# Eighteen Residues Facing a Helix: Reading a Minibinder Interface

The target is an MPN domain-containing protein from Gammaproteobacteria.

Target sequence: MCHRLRAAAAAEPTREVCGLIGARDGVAVAHYPITNVAPDASRRYHMDPAAQIGAFRAMRLRGETLAAIYHSHPNGPPRPSPRDLREWAYPAALCLIIGLADGRARLQAWRWTPAGFIAHRLPVLRRA

Starting binder sequence: RERRLRELADRIFARAKRRGISEDLIEAHRDYFEMVMANPQSPRFKQKIEGLAAFLAKQLPDDEEFQALLRQLAEAA

Co-folded model of the target and the binder:
């Protein structure tokens, strides 16, 4: 899964990519890339609602749960911005960020809390 | 605002079920609605509710009561 997310971000190095990760039995099993429909996609993301609803439906039909939401920072580190914190709406899911600022794709995982995002160890991406 | 939105959503989803829209499709839209409702301070909150209403409108385009409920949902956001 991590390889796929890094590759997706690297393939679009000037735009924020985004999507959802479905899990079954605590294991990431599905990658749902979602079109970023933000007008300023180089600096923010907005997942296409129809595709997001479609992914929720697919997860229900396949017995999956939402494990993570990911997006990339084409010109930034793999750390949440103040906007990422303000707009987070799924506290049970991990926030995965792929940063491209240093010439290679770096993936970090974050768990939301009311006080902000806390770093989460990458080995957990194979586990919830 | 939140109570009104939830009341309208319940009526919308109940009517969709009565009109034969599949449970898995209704529940996927409900998942999206609940995600949007989890952050009412989002600068895109109204836009997201309006988008949800627009997608639901396509499911029963000739149902005037359903369309009226969706317009009320968009207005309440």
């Amino acid at each position: 899964m991590c390889h796929r997310l890094r590759a997706a971000a690297a393939a679009e190095p000037t735009r924020e990519v985004c999507g959802l990760i479905g899990a079954r039995d605590g294991v990431a099993v599905a990658h749902y890339p979602i079109t970023n429909v933000a007008p300023d996609a180089s600096r923010r993301y907005h997942m296409d609602p129809a595709a997001q609803i479609g992914a929720f439906r697919a997860m229900r039909l396949r017995g999956e749960t939402l494990a993570a939401i990911y997006h990339s920072h084409p010109n930034g580190p793999p750390r949440p911005s103040p906007r990422d914190l303000r707009e987070w709406a799924y506290p049970a899911a991990l926030c995965l960020i792929i940063g491209l600022a240093d010439g290679r794709a770096r993936l970090q995982a974050w768990r939301w809390t009311p006080a902000g995002f806390i770093a989460h160890r990458l080995p957990v991406l194979r586990r919830a | 605002r939140e109570r009104r939105l939830r009341e309208l959503a319940d009526r919308i989803f109940a009517r969709a079920k009565r009109r034969g829209i599949s449970e898995d499709l209704i529940e996927a839209h409900r998942d999206y609605f609940e995600m949007v409702m989890a952050n009412p301070q989002s600068p895109r909150f109204k836009q997201k509710i309006e988008g949800l209403a627009a997608f639901l409108a396509k499911q029963l385009p000739d149902d005037e009561e359903f369309q009226a409920l969706l317009r009320q949902l968009a207005e309440a956001a």

Every structure and ranking below comes from computed scores of the predicted interface, not from measured affinity.

## The loop after helix 2, and helix 3

The first mutant carries N39D, in the binder loop that follows helix 2. It ranks far worse than the starting design, which therefore stays the reference. There, the side chain of Asn39 hydrogen-bonds to the backbone of the target's Arg86 and rests against Ala89. The mutant has no reliably predicted placement, so its own contacts cannot be read. Asp is similar in size but negatively charged, which probably suits this hydrogen bond less well than neutral Asn.

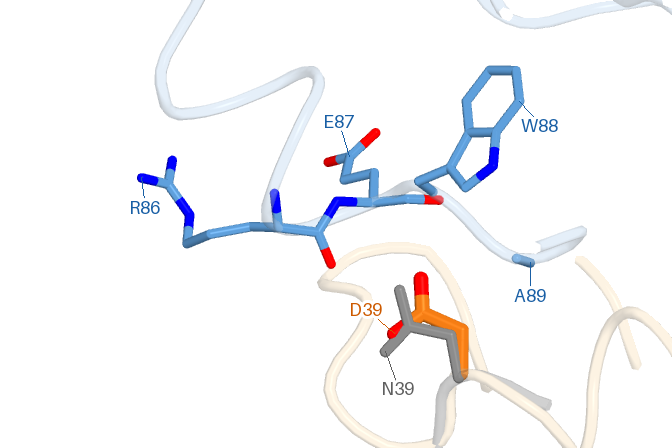
Close-up of N39D laid onto the earlier design's pose, with the old side chain in gray, the new one in orange and the target's Arg86, Glu87, Trp88 and Ala89 in blue. Only one of the repeated predictions is pictured each time, with dashes for its possible hydrogen bonds; only those that persist from model to model count as bonds in the text.

The next mutant, L52K, alters helix 3 of the binder. It is predicted to diminish binding greatly, and the reference is kept. Leu52 makes only marginal contact with the target's Ile53, and Lys52 cannot be placed with confidence. The likely problem is a charged side chain facing a nonpolar one.

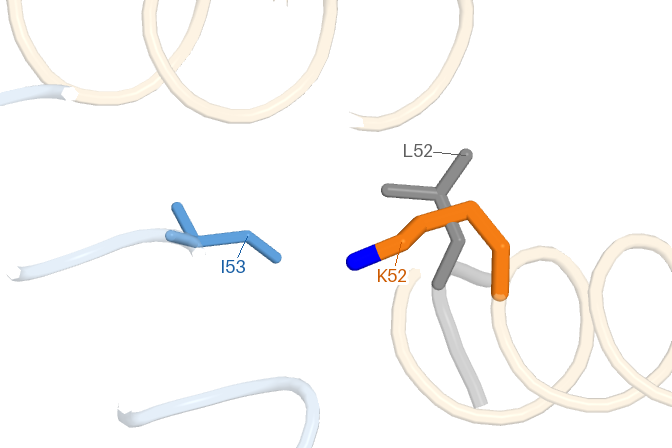
Close-up of L52K, with the target's Ile53.

## The middle of helix 2, and helix 3 again

Two neighbors on helix 2 change together in the mutant D31S, Y32I. It ranks far worse, so the reference stands. Asp31 forms a salt bridge with the target's Arg60 and touches Phe56, while Tyr32 lies against Pro49, Gln52, Ile53 and Phe56. The model gives no dependable view of either replacement. Both new side chains are smaller, so lost packing is a plausible cause, but the pair does not show which change matters more.

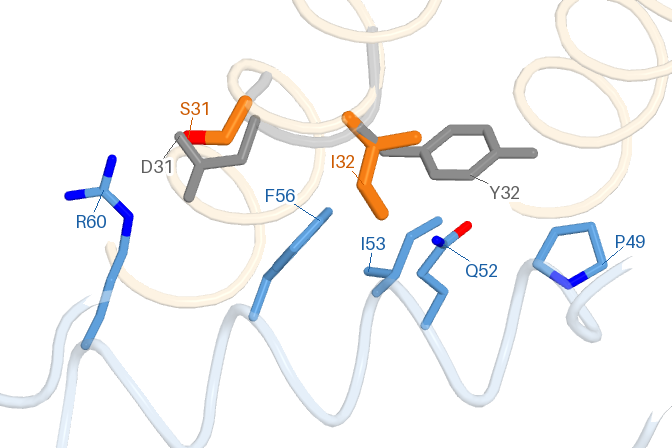
Close-up of Y32I and D31S laid onto the earlier design's pose, with the target's Pro49, Gln52, Ile53, Phe56 and Arg60.

D31Q then tests position 31 alone. Its predicted binding is about the same, and the reference does not change. Gln31 still packs against the target's Phe56, but the salt bridge with Arg60 is gone. That charge pair therefore seems to add little by itself, perhaps because Gln is long and polar enough to fill the same space.

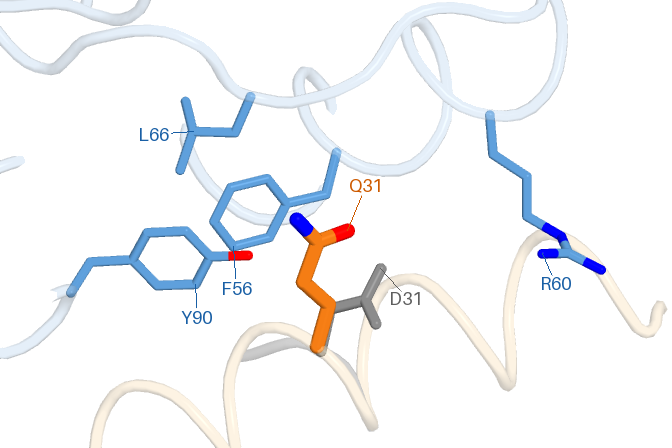
Close-up of D31Q, with the target's Phe56, Arg60, Leu66 and Tyr90.

L52M returns to helix 3. This mutant ranks better and becomes the new reference. Where Leu52 only grazed the target's Ile53, Met52 packs against it, and the binder's Ser22 gains a hydrogen bond to Arg57. Met is nonpolar like Leu but longer and more flexible, which may let it meet Ile53 more fully.

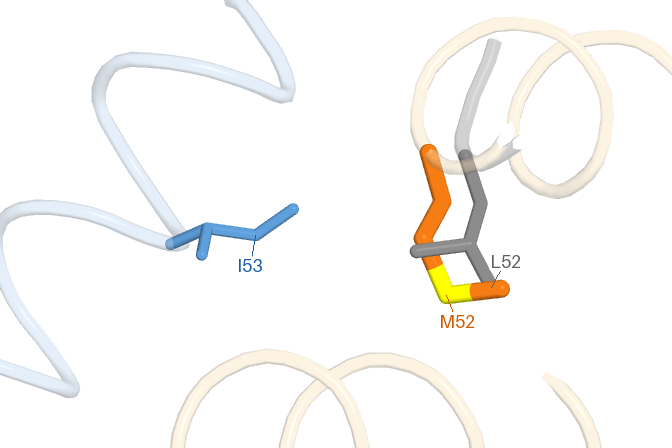
Close-up of L52M, with the target's Ile53.

## The start of helix 2, and the loop at position 44

D24Y sits at the start of helix 2. It is predicted to diminish binding severely, and the reference remains. Asp24 forms a salt bridge with the target's Arg57 and also packs on Arg57 and Leu61; no trustworthy pose shows what Tyr24 does instead. Tyr is bulkier and lacks the negative charge that pairs with Arg57, a likely reason for the drop.

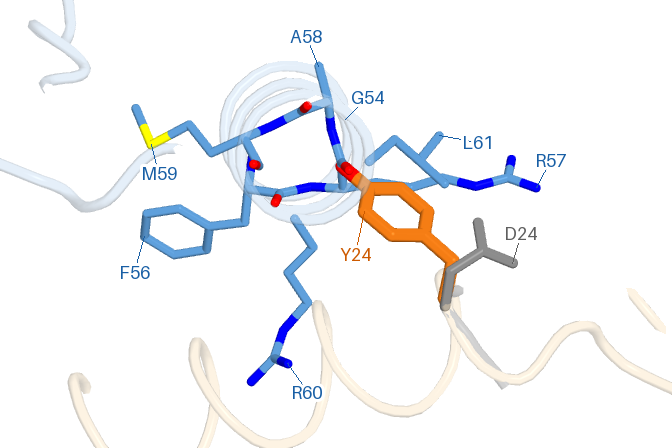
Close-up of D24Y laid onto the earlier design's pose, with the target's Gly54, Phe56, Arg57, Ala58, Met59, Arg60 and Leu61.

The following mutant joins D24S to R44Q, the latter in the loop before helix 3. It too ranks far worse, leaving the reference in place. The binder's Arg44 packs on the target's His46 but lies near another positive charge, the target's own Arg44. Neither new side chain is placed confidently. Ser24 cannot pair with Arg57 as Asp does, which may explain the loss, though the contribution of R44Q is not isolated.

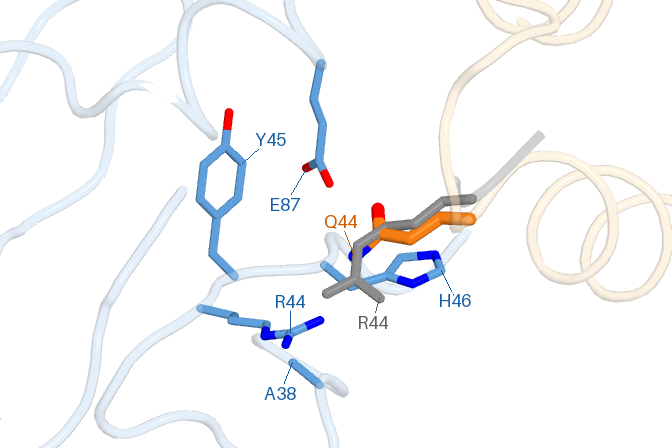
Close-up of R44Q, with the target's Ala38, Arg44, Tyr45, His46 and Glu87.

## The end of helix 2, and position 43

M35K, late in helix 2, is paired with P43V in the loop beyond it. The mutant ranks far worse, and the reference is retained. Met35 packs on the target's Tyr90 and Pro43 on Glu87, contacts that cannot be traced in the mutant for want of a dependable pose. Lys35 puts a charge where a nonpolar side chain met an aromatic ring, a possible cause, but the two effects cannot be separated.

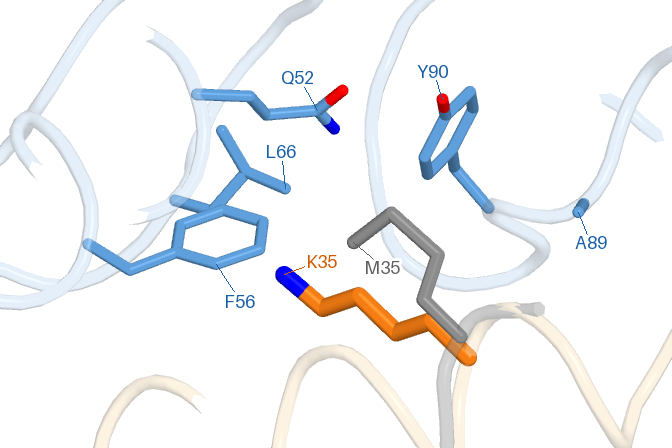
Close-up of M35K laid onto the earlier design's pose, with the target's Gln52, Phe56, Leu66, Ala89 and Tyr90.

## The side facing Arg57 and Arg60

S22G, just before helix 2, comes with E27W, within it. Predicted binding falls by a large margin, so the reference holds. Ser22 hydrogen-bonds to the target's Arg57, and Glu27 packs on Arg60. The mutant's interface is too uncertain to describe. Gly has no side chain to bond with, and Trp has no negative charge to offer an arginine; either could be to blame, or both.

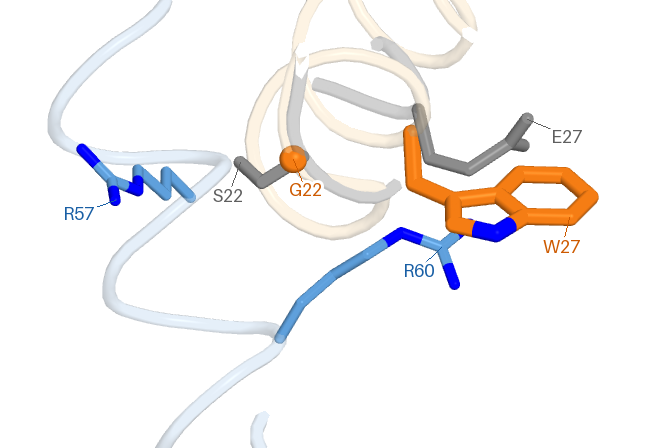
Close-up of E27W and S22G, with the target's Arg57 and Arg60.

A28G is a single change on helix 2, and a small one. Even so, the mutant ranks far worse, and the reference is unchanged. Ala28 packs on the target's Phe56 and Arg57, whereas Gly28 has no confidently predicted position. Losing the methyl group removes the whole side chain from this contact, which may be enough to weaken it.

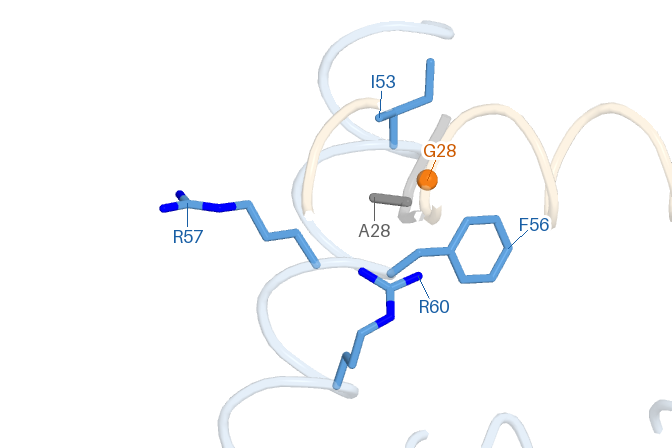
Close-up of A28G, with the target's Ile53, Phe56, Arg57 and Arg60.

D24E and R44E make up the next mutant. It is predicted to diminish binding greatly, and the reference stays. Asp24 loses its place beside the target's Arg57 and Leu61, and Arg44 its place beside His46, with no reliable pose to show what follows. Glu24 keeps the negative charge but is longer, so charge without the right size may not suffice at position 24. Again, the pair hides each change's share.

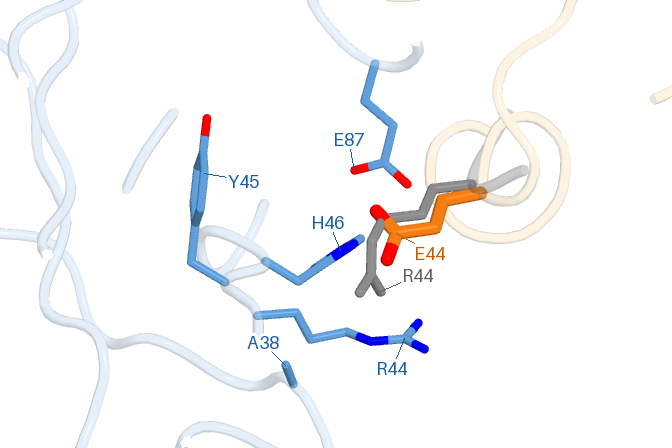
Close-up of R44E, with the target's Ala38, Arg44, Tyr45, His46 and Glu87.

## From His29 to the loop at Pro43

H29Y alters the middle of helix 2. The mutant ranks worse, though not drastically, and is not carried forward. Tyr29 packs on the target's Ile53 just as His29 does. The losses lie on helix 3: Lys48 leaves His46, while Met52 and Phe55 both leave Ile53. These missing contacts probably account for the result, but why Tyr brings them about is unclear.

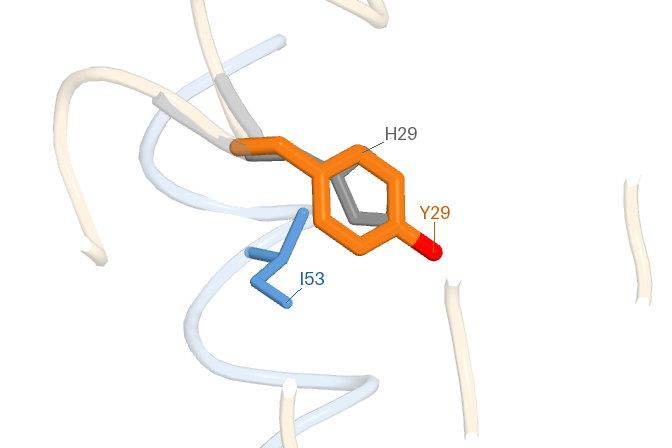
Close-up of H29Y, with the target's Ile53.

L25I and Y32H change helix 2 at two points. Together they rank far worse, and the reference persists. Leu25 packs on the target's Arg57, and Tyr32 on Pro49, Gln52, Ile53 and Phe56; the mutant's contacts cannot be predicted with confidence. His is smaller and more polar than Tyr, so it may cover this largely nonpolar patch less well. L25I is not tested apart from it.

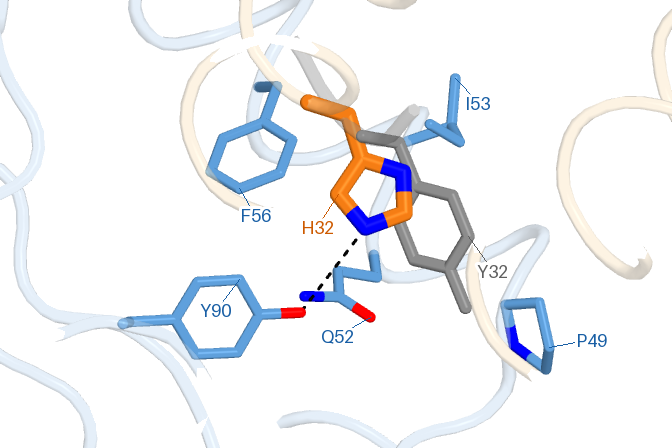
Close-up of Y32H, with the target's Pro49, Gln52, Ile53, Phe56 and Tyr90.

P43A, in the loop, is a lone change. It ranks worse, and the reference is kept. Ala43 still packs on the target's Glu87 and gains a backbone-to-backbone hydrogen bond with Arg86. Nearby, Gln47 gains packing and a hydrogen bond at His46, and Lys48 a hydrogen bond to Tyr90. Against this, Ser22 loses its hydrogen bond to Arg57 and Asn39 its bond to the backbone of Arg86. Those lost polar contacts may outweigh the gains.

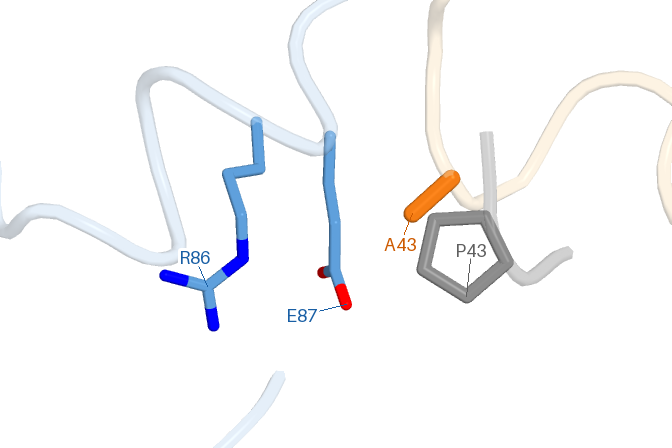
Close-up of P43A, with the target's Arg86 and Glu87.

## Positions 21 and 56

I21V lies in the loop before helix 2, and L56G on helix 3. This mutant is predicted to boost binding by a large margin and becomes the new reference. Yet neither position steadily touches the target, before or after. The one contact gained is Ala28 packing on Ile53, which hardly explains so large an effect. Nor can the two changes be credited separately.

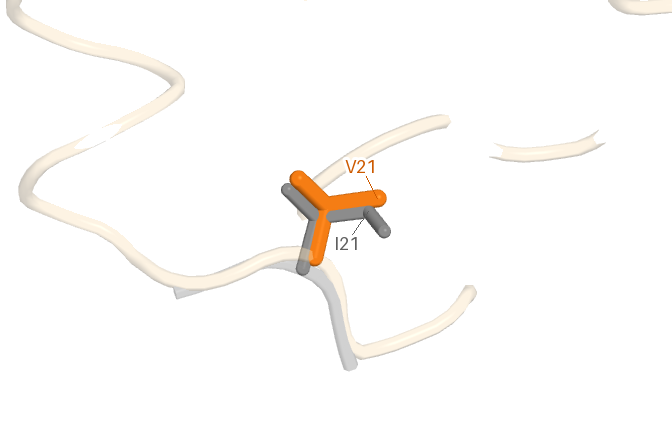
Close-up of I21V, with no target residue near enough to be drawn.

## Position 29 and the loop at position 44

H29I on helix 2 is combined with Q47P at helix 3. The mutant ranks about level with the reference, which is retained. Ile29 only skims the target's Ile53, Pro47 touches His46 as lightly as Gln47 did, and Ala28 no longer packs on Ile53. With so little contact at stake in either place, a flat result is unsurprising.

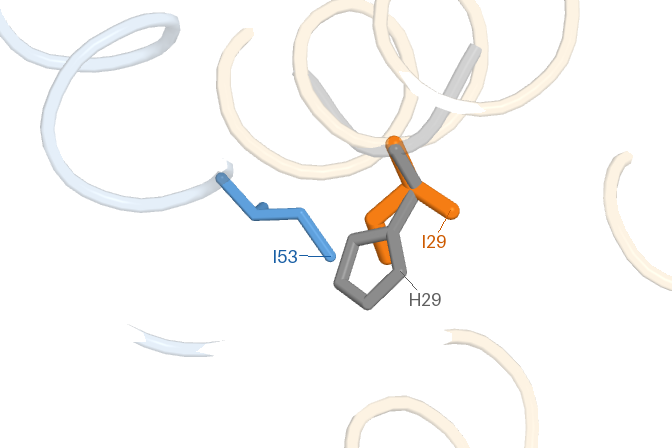
Close-up of H29I, with the target's Ile53.

R44S changes the loop position alone. It ranks better and is the new reference. The binder's Arg44 formed a salt bridge with the target's Glu87 and packed on Glu87 and His46, but it sat near the positive charges of the target's Arg44 and Arg83. Ser44 instead hydrogen-bonds to Glu87. Ala28 loses Ile53, and Met35 loses Gln52 and Phe56, so relief from like-charge repulsion is the likeliest gain.

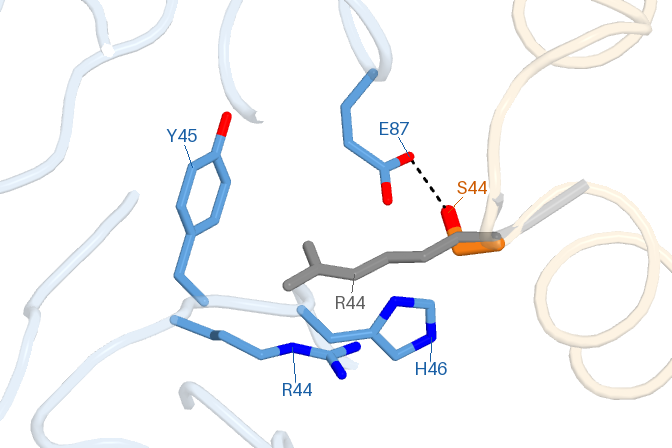
Close-up of R44S, with the target's Arg44, Tyr45, His46 and Glu87.

H29W puts a large aromatic side chain at position 29. Predicted binding is about the same, and the reference stands. Trp29 packs on the target's Ile53, as His29 does, so the contact is kept without evident benefit from the added size.

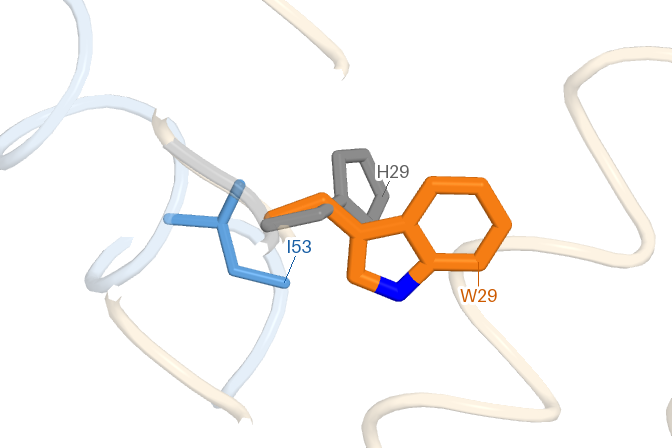
Close-up of H29W, with the target's Ile53.

## The whole interface

The best design overall carries L52M, I21V, L56G and R44S, and ranks far better than the starting design.

Final binder sequence: RERRLRELADRIFARAKRRGVSEDLIEAHRDYFEMVMANPQSPSFKQKIEGMAAFGAKQLPDDEEFQALLRQLAEAA

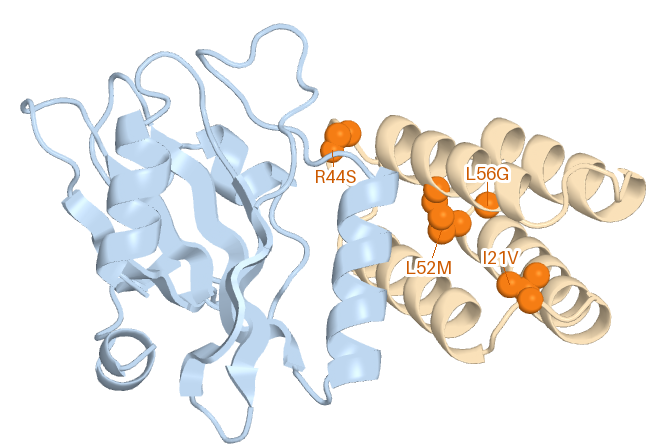
The whole final complex, with the target in pale blue, the binder in pale orange and the side chains that differ from the start as orange spheres.

## What this target wants from a binder

The predictions favor a binder whose helix 2 answers the target's arginines with acidic side chains. Asp24 is the clearest case: Tyr alone is very costly there, and Ser and Glu fail in company with other changes. Glu27 faces Arg60 and is best left acidic, though its only replacement came with another change. Asp31 is more forgiving, since Gln serves about as well.

Beside these charges, the target's Ile53 and Phe56 call for close nonpolar packing. Ala28 should not shrink to Gly. Tyr32 looks important, but both of its replacements were tested in pairs. At position 52, a flexible nonpolar Met is favored and a charged Lys is not. Position 29 accepts His or Trp, and apparently Ile, but not Tyr.

In the loop, keep Asn39 neutral and polar for the backbone of Arg86, and keep Pro43 rather than Ala. Avoid a positive charge at position 44, where a small polar Ser can still reach Glu87. Finally, look beyond the contacts: the changes at positions 21 and 56 bring a large predicted gain without touching the target, for reasons the model does not reveal.